# Binding an exposed sheet: a minibinder against a bacterial Aha1 homologue domain

An exposed β-sheet poses an awkward chemical problem. Greasy and charged side chains lie side by side, so a partner must cover the first kind without stranding the second away from water. Here the sheet belongs to the Activator of Hsp90 ATPase homologue 1/2-like C-terminal domain-containing protein from Bacillus coahuilensis, and the partner is a 64-residue minibinder. All structures and binding effects described here are computed estimates that only experiments could confirm.

Target sequence: MKFTYTIYILASKESVWDVLTKGSHTEKYFFSSTVDSKWDVGSLVTYKRHGELDVLGEVVEITPYQSVTFTWRHVSDHRDQPTSVTFLVDEEQDTVKLTLIHDGLVESDFYPDENHFIGVNNGWPAILSNLKSYIETGLTLPRIHV

Starting binder: MKKVKGLEEVEKVRVKSISGYEPDEREDAYLAKYYSEKAGRDRYALVLADNYDAELNEILIPAQ

A model of the two together, with the target as the first chain:
């Protein structure tokens, strides 16, 4: 199964790329999670929250300022194959179209309850709404926190 | 399980329990970089302390 979500941001592709790839930014909008990677093909990707490793992966493909795909597994997840996350950054004039694609999902990755941030279908829209606000205003959304 | 020797890098990390025995428990784990002959490249594995031998510089991972 695949989850796709698209947002539009008043920003440059460079700003969006920095906010996606730098832990000093992700900790502001990404549920206090700090990303760390060298961002080269085969490099480790980690997300840590409050000093604890939460997600690990490896970079599969990267074109700076345009796209990145990396594998995605929660440390407590025992599935046989990791999922993959792709960010597509497409700038036209003063607007960036940012597309999130999370692939290799199963039904239990989705939650039907829309008032929770649990599940990819609730978590990603909240994170990306925070990202948009953070880039455009410097502020995250007060309701979007864990 | 298979044994991987000659680890390139090892980082001790704190995780929420990955055994599933105590869901709110925190534990130490080891994030190891090793060469995978099957993949023909460096790979990363996260293992618990029972599957990491610091003296021998080895980990145990699932066989594929």
């Amino acid at each position: 199964m695949k989850f796709t979500y698209t947002i539009y941001i008043l920003a440059s592709k460079e700003s969006v790329w920095d906010v996606l790839t730098k832990g000093s930014h992700t900790e502001k909008y990404f549920f206090s999670s700090t990303v760390d990677s060298k961002w080269d093909v085969g490099s480790l990707v980690t997300y840590k929250r409050h000093g604890e490793l939460d997600v690990l992966g490896e970079v599969v493909e990267i074109t700076p300022y345009q796209s990145v795909t990396f594998t995605w597994r929660h440390v407590s997840d025992h599935r046989d194959q990791p999922t993959s996350v792709t960010f597509l950054v497409d700038e036209e004039q003063d607007t960036v179209k940012l597309t999130l694609i999370h692939d290799g999902l199963v039904e239990s990755d989705f939650y039907p309850d829309e008032n929770h941030f649990i599940g990819v279908n609730n978590g990603w829209p909240a994170i990306l709404s925070n990202l948009k606000s953070y880039i455009e205003t410097g502020l995250t959304l007060p309701r979007i926190h864990v | 399980m298979k044994k991987v020797k000659g680890l390139e890098e090892v980082e001790k990390v704190r995780v929420k329990s990955i055994s599933g025995y105590e869901p709110d428990e925190r534990e130490d784990a080891y994030l190891a970089k090793y060469y995978s002959e099957k993949a023909g490249r460096d790979r990363y594995a996260l293992v618990l302390a029972d599957n990491y031998d610091a003296e021998l510089n080895e980990i145990l991972i699932p066989a594929q």

The target's strands present nonpolar L44, L53 and L56 alongside charged K48, E52 and E58, with V75, S76 and H78 in a nearby loop. In the starting model, binder strand 2 pairs with the target backbone and supplies V13 and V15 for packing, while binder E11 forms a salt bridge with target K48. Binder strands 3 and 4 add further nonpolar contacts and arginines that face the glutamates.

Each variant is built on and compared with the incumbent, the best design so far. Substitutions always refer to the binder.

## The paired strand and the adjoining loop

V15F and R26Y together are expected to reduce affinity sharply. In the incumbent, binder V15 in strand 2 packs against target V75, and binder R26 in strand 3 forms a salt bridge with target E52. The variant has no reliable bound model, so its contacts cannot be read. Crowding by phenylalanine and loss of the charge pair are both plausible, but their effects cannot be separated.

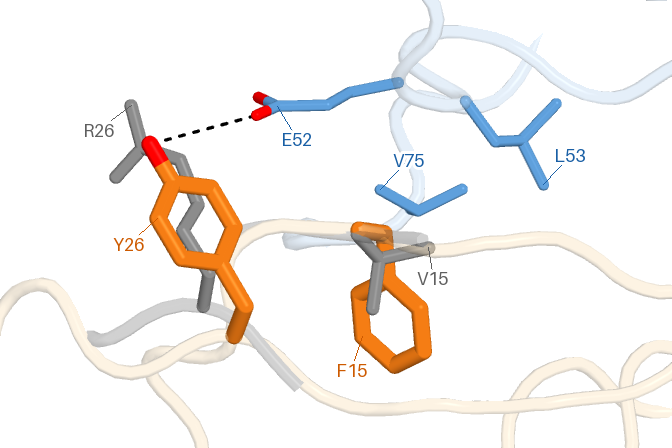
V15F and R26Y with target E52, L53 and V75; in the close-ups, old side chains are gray, new ones orange and target residues blue. Each close-up shows one of several predicted models, with close polar atoms joined by dashes; the text goes by what most predictions agree on, which may be fewer bonds.

R14L leaves predicted affinity essentially unchanged, and the incumbent stays. Like arginine, leucine at this strand 2 position rests against target E52 and makes a backbone-to-backbone hydrogen bond with target L53. Neither contact requires a charge, which may explain the tolerance.

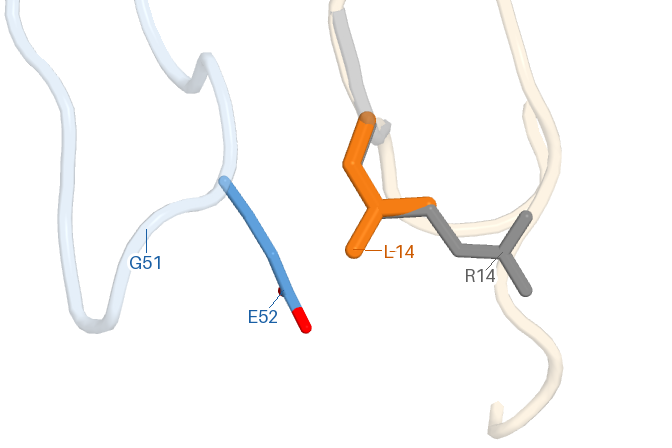
R14L with target G51 and E52.

S17G is expected to enhance affinity, and this variant becomes the incumbent. Serine and glycine alike only graze target S76 from this binder loop, so contacts do not explain the gain. Glycine can adopt backbone angles that are costly for other residues and might let the loop settle more comfortably.

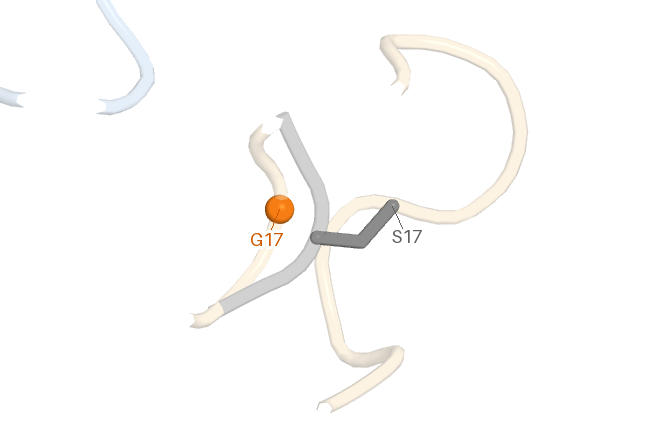
S17G, with no target residue close enough to be drawn.

## The nonpolar patch and its borders

L46V is computed to be unfavorable. From strand 4, binder L46 packs against target L53, L56 and V75, whereas valine only brushes the leucines and misses V75. Both side chains are hydrophobic, so the likely problem is reach: valine is a carbon shorter and branches right beside the backbone.

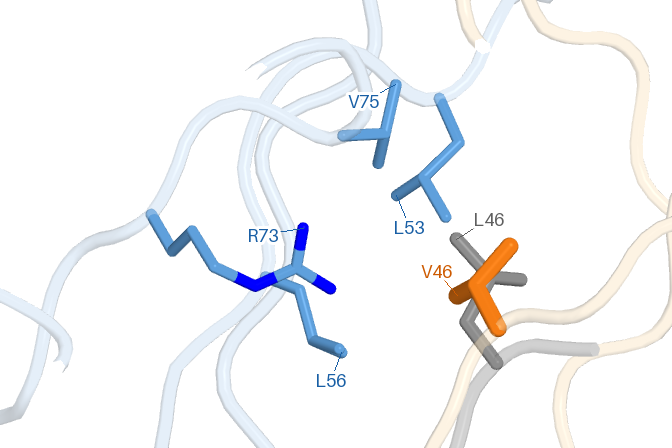
L46V with target L53, L56, R73 and V75.

Back on strand 2, R14A is expected to reduce affinity. Alanine keeps the contact with target E52 and the backbone bond to target L53. Elsewhere, binder K16 gains a salt bridge with target E52, while binder R43 stops packing on target E58. Since leucine is tolerated here, lost charge is an unconvincing explanation; a methyl group may simply cover too little surface.

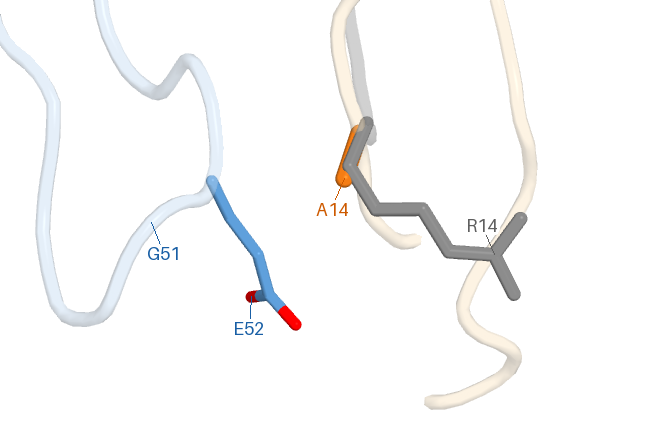
R14A with target G51 and E52.

The pair L46V and N51D is also computed to be unfavorable. Valine again barely reaches target L53 and L56, and binder loop position 51 has no persistent target contact as either asparagine or aspartate. The result resembles that of L46V alone, with no sign of rescue by the added charge.

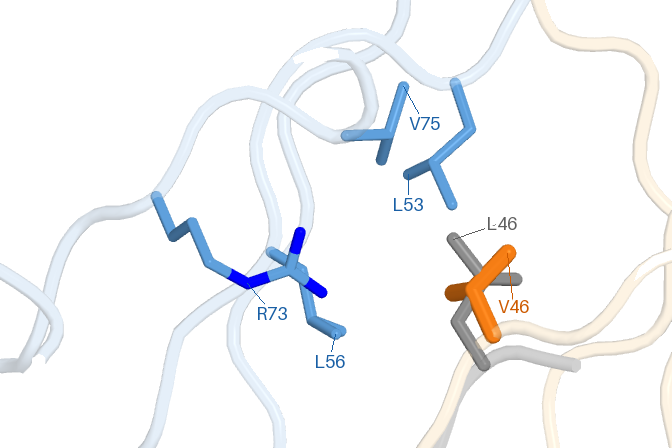
L46V with target L53, L56, R73 and V75.

I18L makes little difference to predicted affinity and is not kept. In the incumbent, this loop isoleucine only skims target V75, S76 and H78. Leucine comes with a backbone hydrogen bond to target H78, and binder V15 gains packing on target L53. Extra contacts in a model do not necessarily add up to a better design.

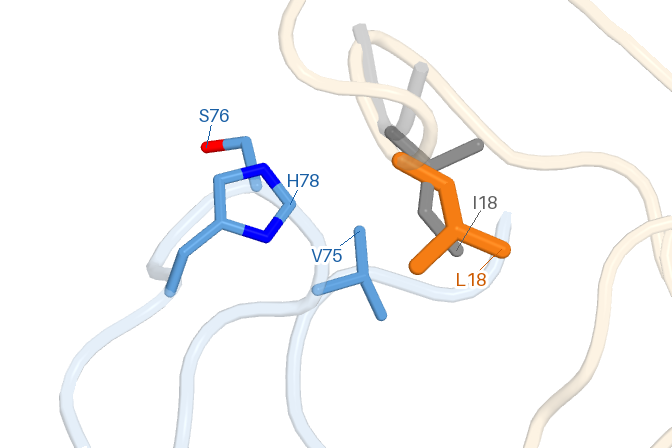
I18L with target V75, S76 and H78.

## The glutamates and the packing around them

A large drop in affinity is expected for R26F. Phenylalanine still lies against target E52 but cannot reproduce arginine's salt bridge. Binder R14 also loses its packing on target E52, and binder R43 its packing on target E58. New contacts fail to compensate: binder V15 and A63 meet target L53 and L56, respectively, and binder P62 makes a backbone hydrogen bond to target R73. Covering a carboxylate with a nonpolar ring probably costs hydration without supplying a polar partner.

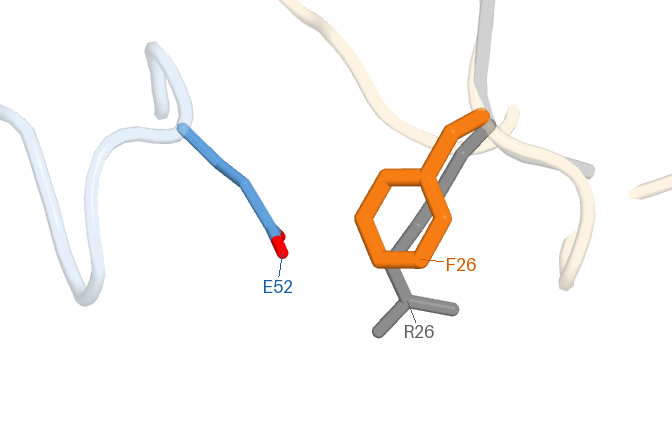
R26F with target E52.

Combining I18V with L46T is computed to be strongly unfavorable. No dependable bound arrangement emerges to compare with binder I18's light touch on the target loop or binder L46's packing on target L53, L56 and V75. Threonine has valine's short reach and brings a hydroxyl to a greasy patch, which makes it a reasonable suspect, though I18V may contribute too.

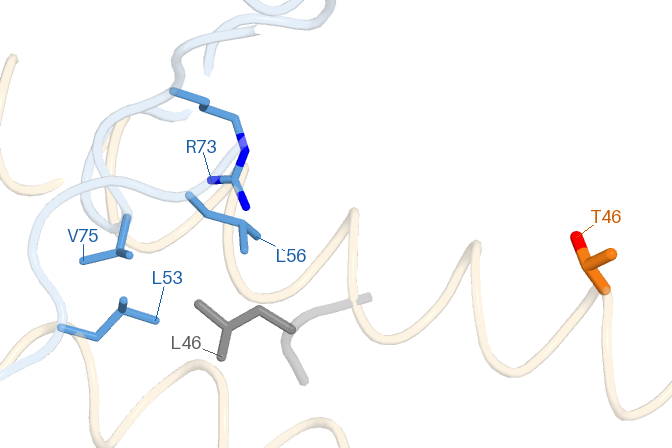
L46T with target L53, L56, R73 and V75, the variant laid onto the earlier design's pose.

Y44W is expected to reduce affinity substantially. Tryptophan at this strand 4 position preserves tyrosine's packing on target L44 and E58 and its backbone hydrogen bond to E58. Binder V15 and L31 gain contact with target L53, while binder R43 loses its packing on target E58. The larger ring may disturb its neighbors, but these shifts do not clearly account for so large a penalty.

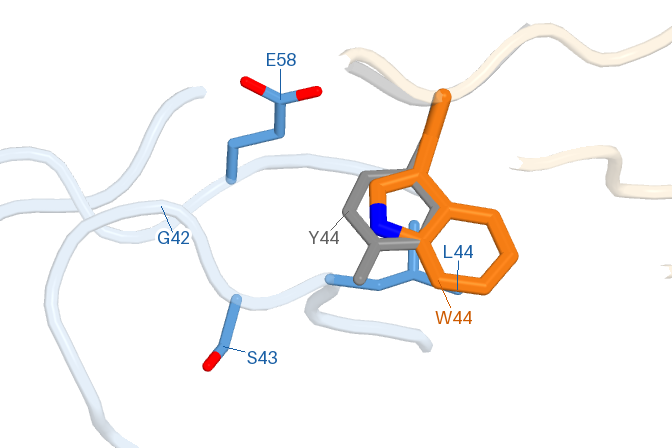
Y44W with target G42, S43, L44 and E58.

R14K, conservative as it looks, is computed to be unfavorable. Lysine retains both the packing on target E52 and the backbone bond to target L53, so the contacts offer no explanation. With leucine tolerated and both lysine and alanine disfavored, neither charge nor length alone describes this position.

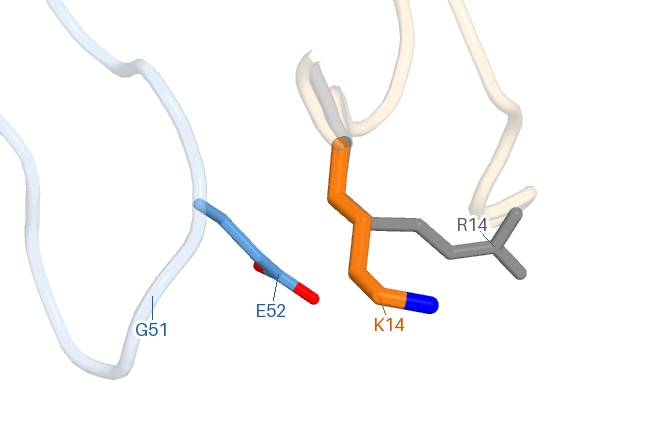
R14K with target G51 and E52.

For R26Q, the expectation is reduced affinity. Glutamine still packs on target E52 but replaces the salt bridge with a neutral hydrogen bond, and a new salt bridge between binder E9 and target K38 does not make up the difference. The penalty is milder than with phenylalanine, suggesting that target E52 prefers a positive partner at this position, then a polar one, over a nonpolar ring.

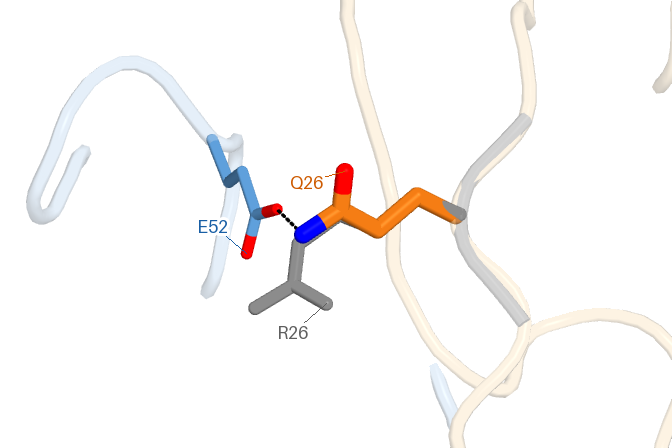
R26Q with target E52.

## Binder loops and the flanks of the sheet

E22D with L48K is computed to be favorable, and the new incumbent carries both alongside S17G. Neither of these binder loop positions holds a steady contact with the target before or after. However, binder V15 now packs on target L53, and binder I18 on target V75. An indirect effect on loop shape or charge distribution is plausible, and neither substitution can be credited alone.

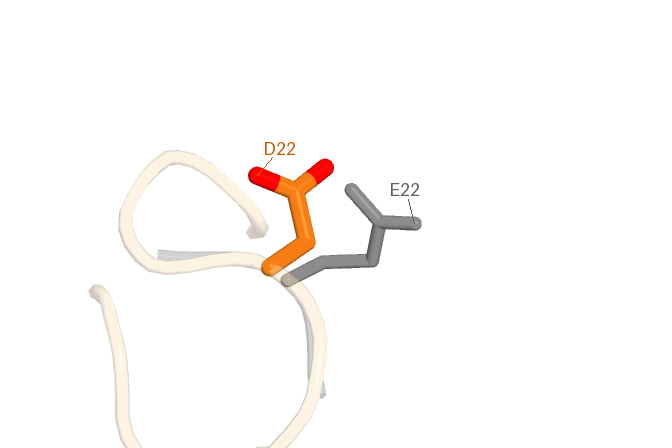
E22D, with no target residue close enough to be drawn.

L31V has no appreciable effect on predicted affinity, so the incumbent stands. Valine in strand 3 keeps leucine's contact with target L44 and adds target L56, but binder L46 loses its packing on target L53 and L56. The gain and loss may roughly cancel.

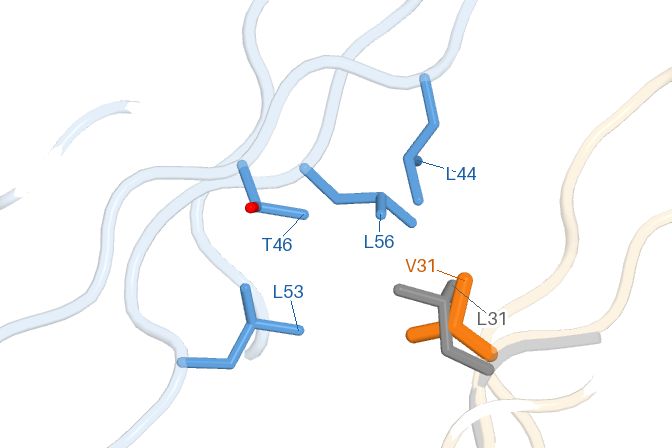
L31V with target L44, T46, L53 and L56.

Together, I18L and Y21E are computed to be about neutral and are not carried forward. Binder I18 packs on target V75 in this incumbent, whereas leucine only grazes target V75 and H78. Binder loop position 21 makes no lasting target contact as tyrosine or glutamate. As with I18L alone, the exact fit at this edge seems to matter little.

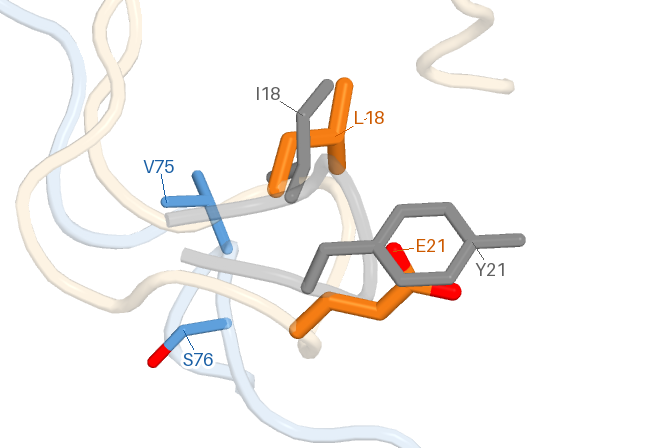
I18L and Y21E with target V75 and S76.

D24N plus R43K is expected to reduce affinity. Binder loop position 24 has no steady target contact in either form. In strand 4, binder R43 packs on target E58 and forms a salt bridge with it, but lysine sustains neither interaction; binder L46 also loses its packing on target L56. Arginine's longer reach and broad guanidinium group may be needed to engage the glutamate, although D24N could share the responsibility.

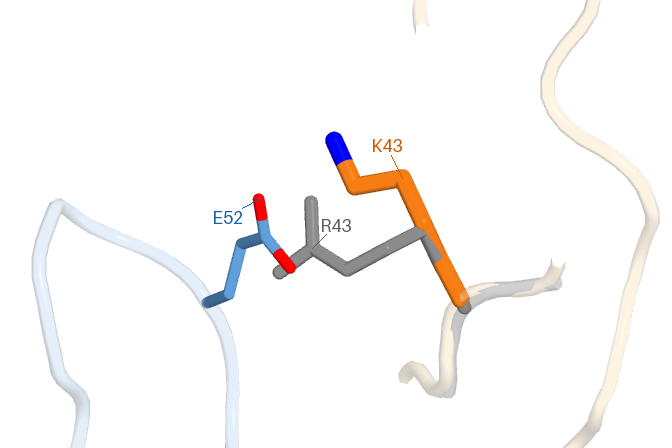
R43K with target E52, the old binder laid onto the new pose.

## The assembled interface

The best design overall carries S17G, E22D and L48K. It is computed to be far more favorable than the start and has a confidently predicted interface, even though none of the substituted residues makes a firm target contact.

Final binder: MKKVKGLEEVEKVRVKGISGYDPDEREDAYLAKYYSEKAGRDRYALVKADNYDAELNEILIPAQ

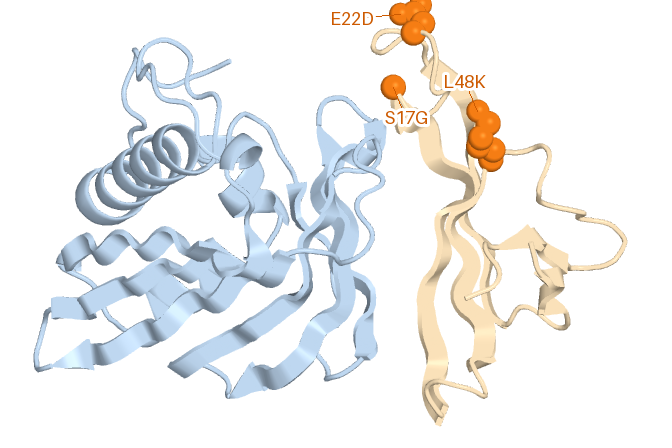
The final complex, with the target pale blue, the binder pale orange and side chains that differ from the start as orange spheres.

The predictions favor a binder that pairs its backbone with target L53 and covers the surrounding nonpolar surface with aliphatic side chains. Binder V13 and V15 contribute, and leucine at binder position 46 reaches across target L53, L56 and V75. Over target L44, the models prefer tyrosine to tryptophan at binder position 44 and accept leucine or valine at 31. Binder position 14 takes arginine or leucine, and 18 takes isoleucine or leucine.

Around this patch, the predictions favor complementary charges: binder R26 for target E52, binder R41 and R43 for target E58, and binder E11 for target K48, though R41 and E11 are never varied. In the binder's loops, they favor glycine at 17 and the combination of D22 and K48. They argue against shortening binder L46, neutralizing R26, enlarging Y44, placing alanine at 14, or assuming that lysine can stand in for arginine.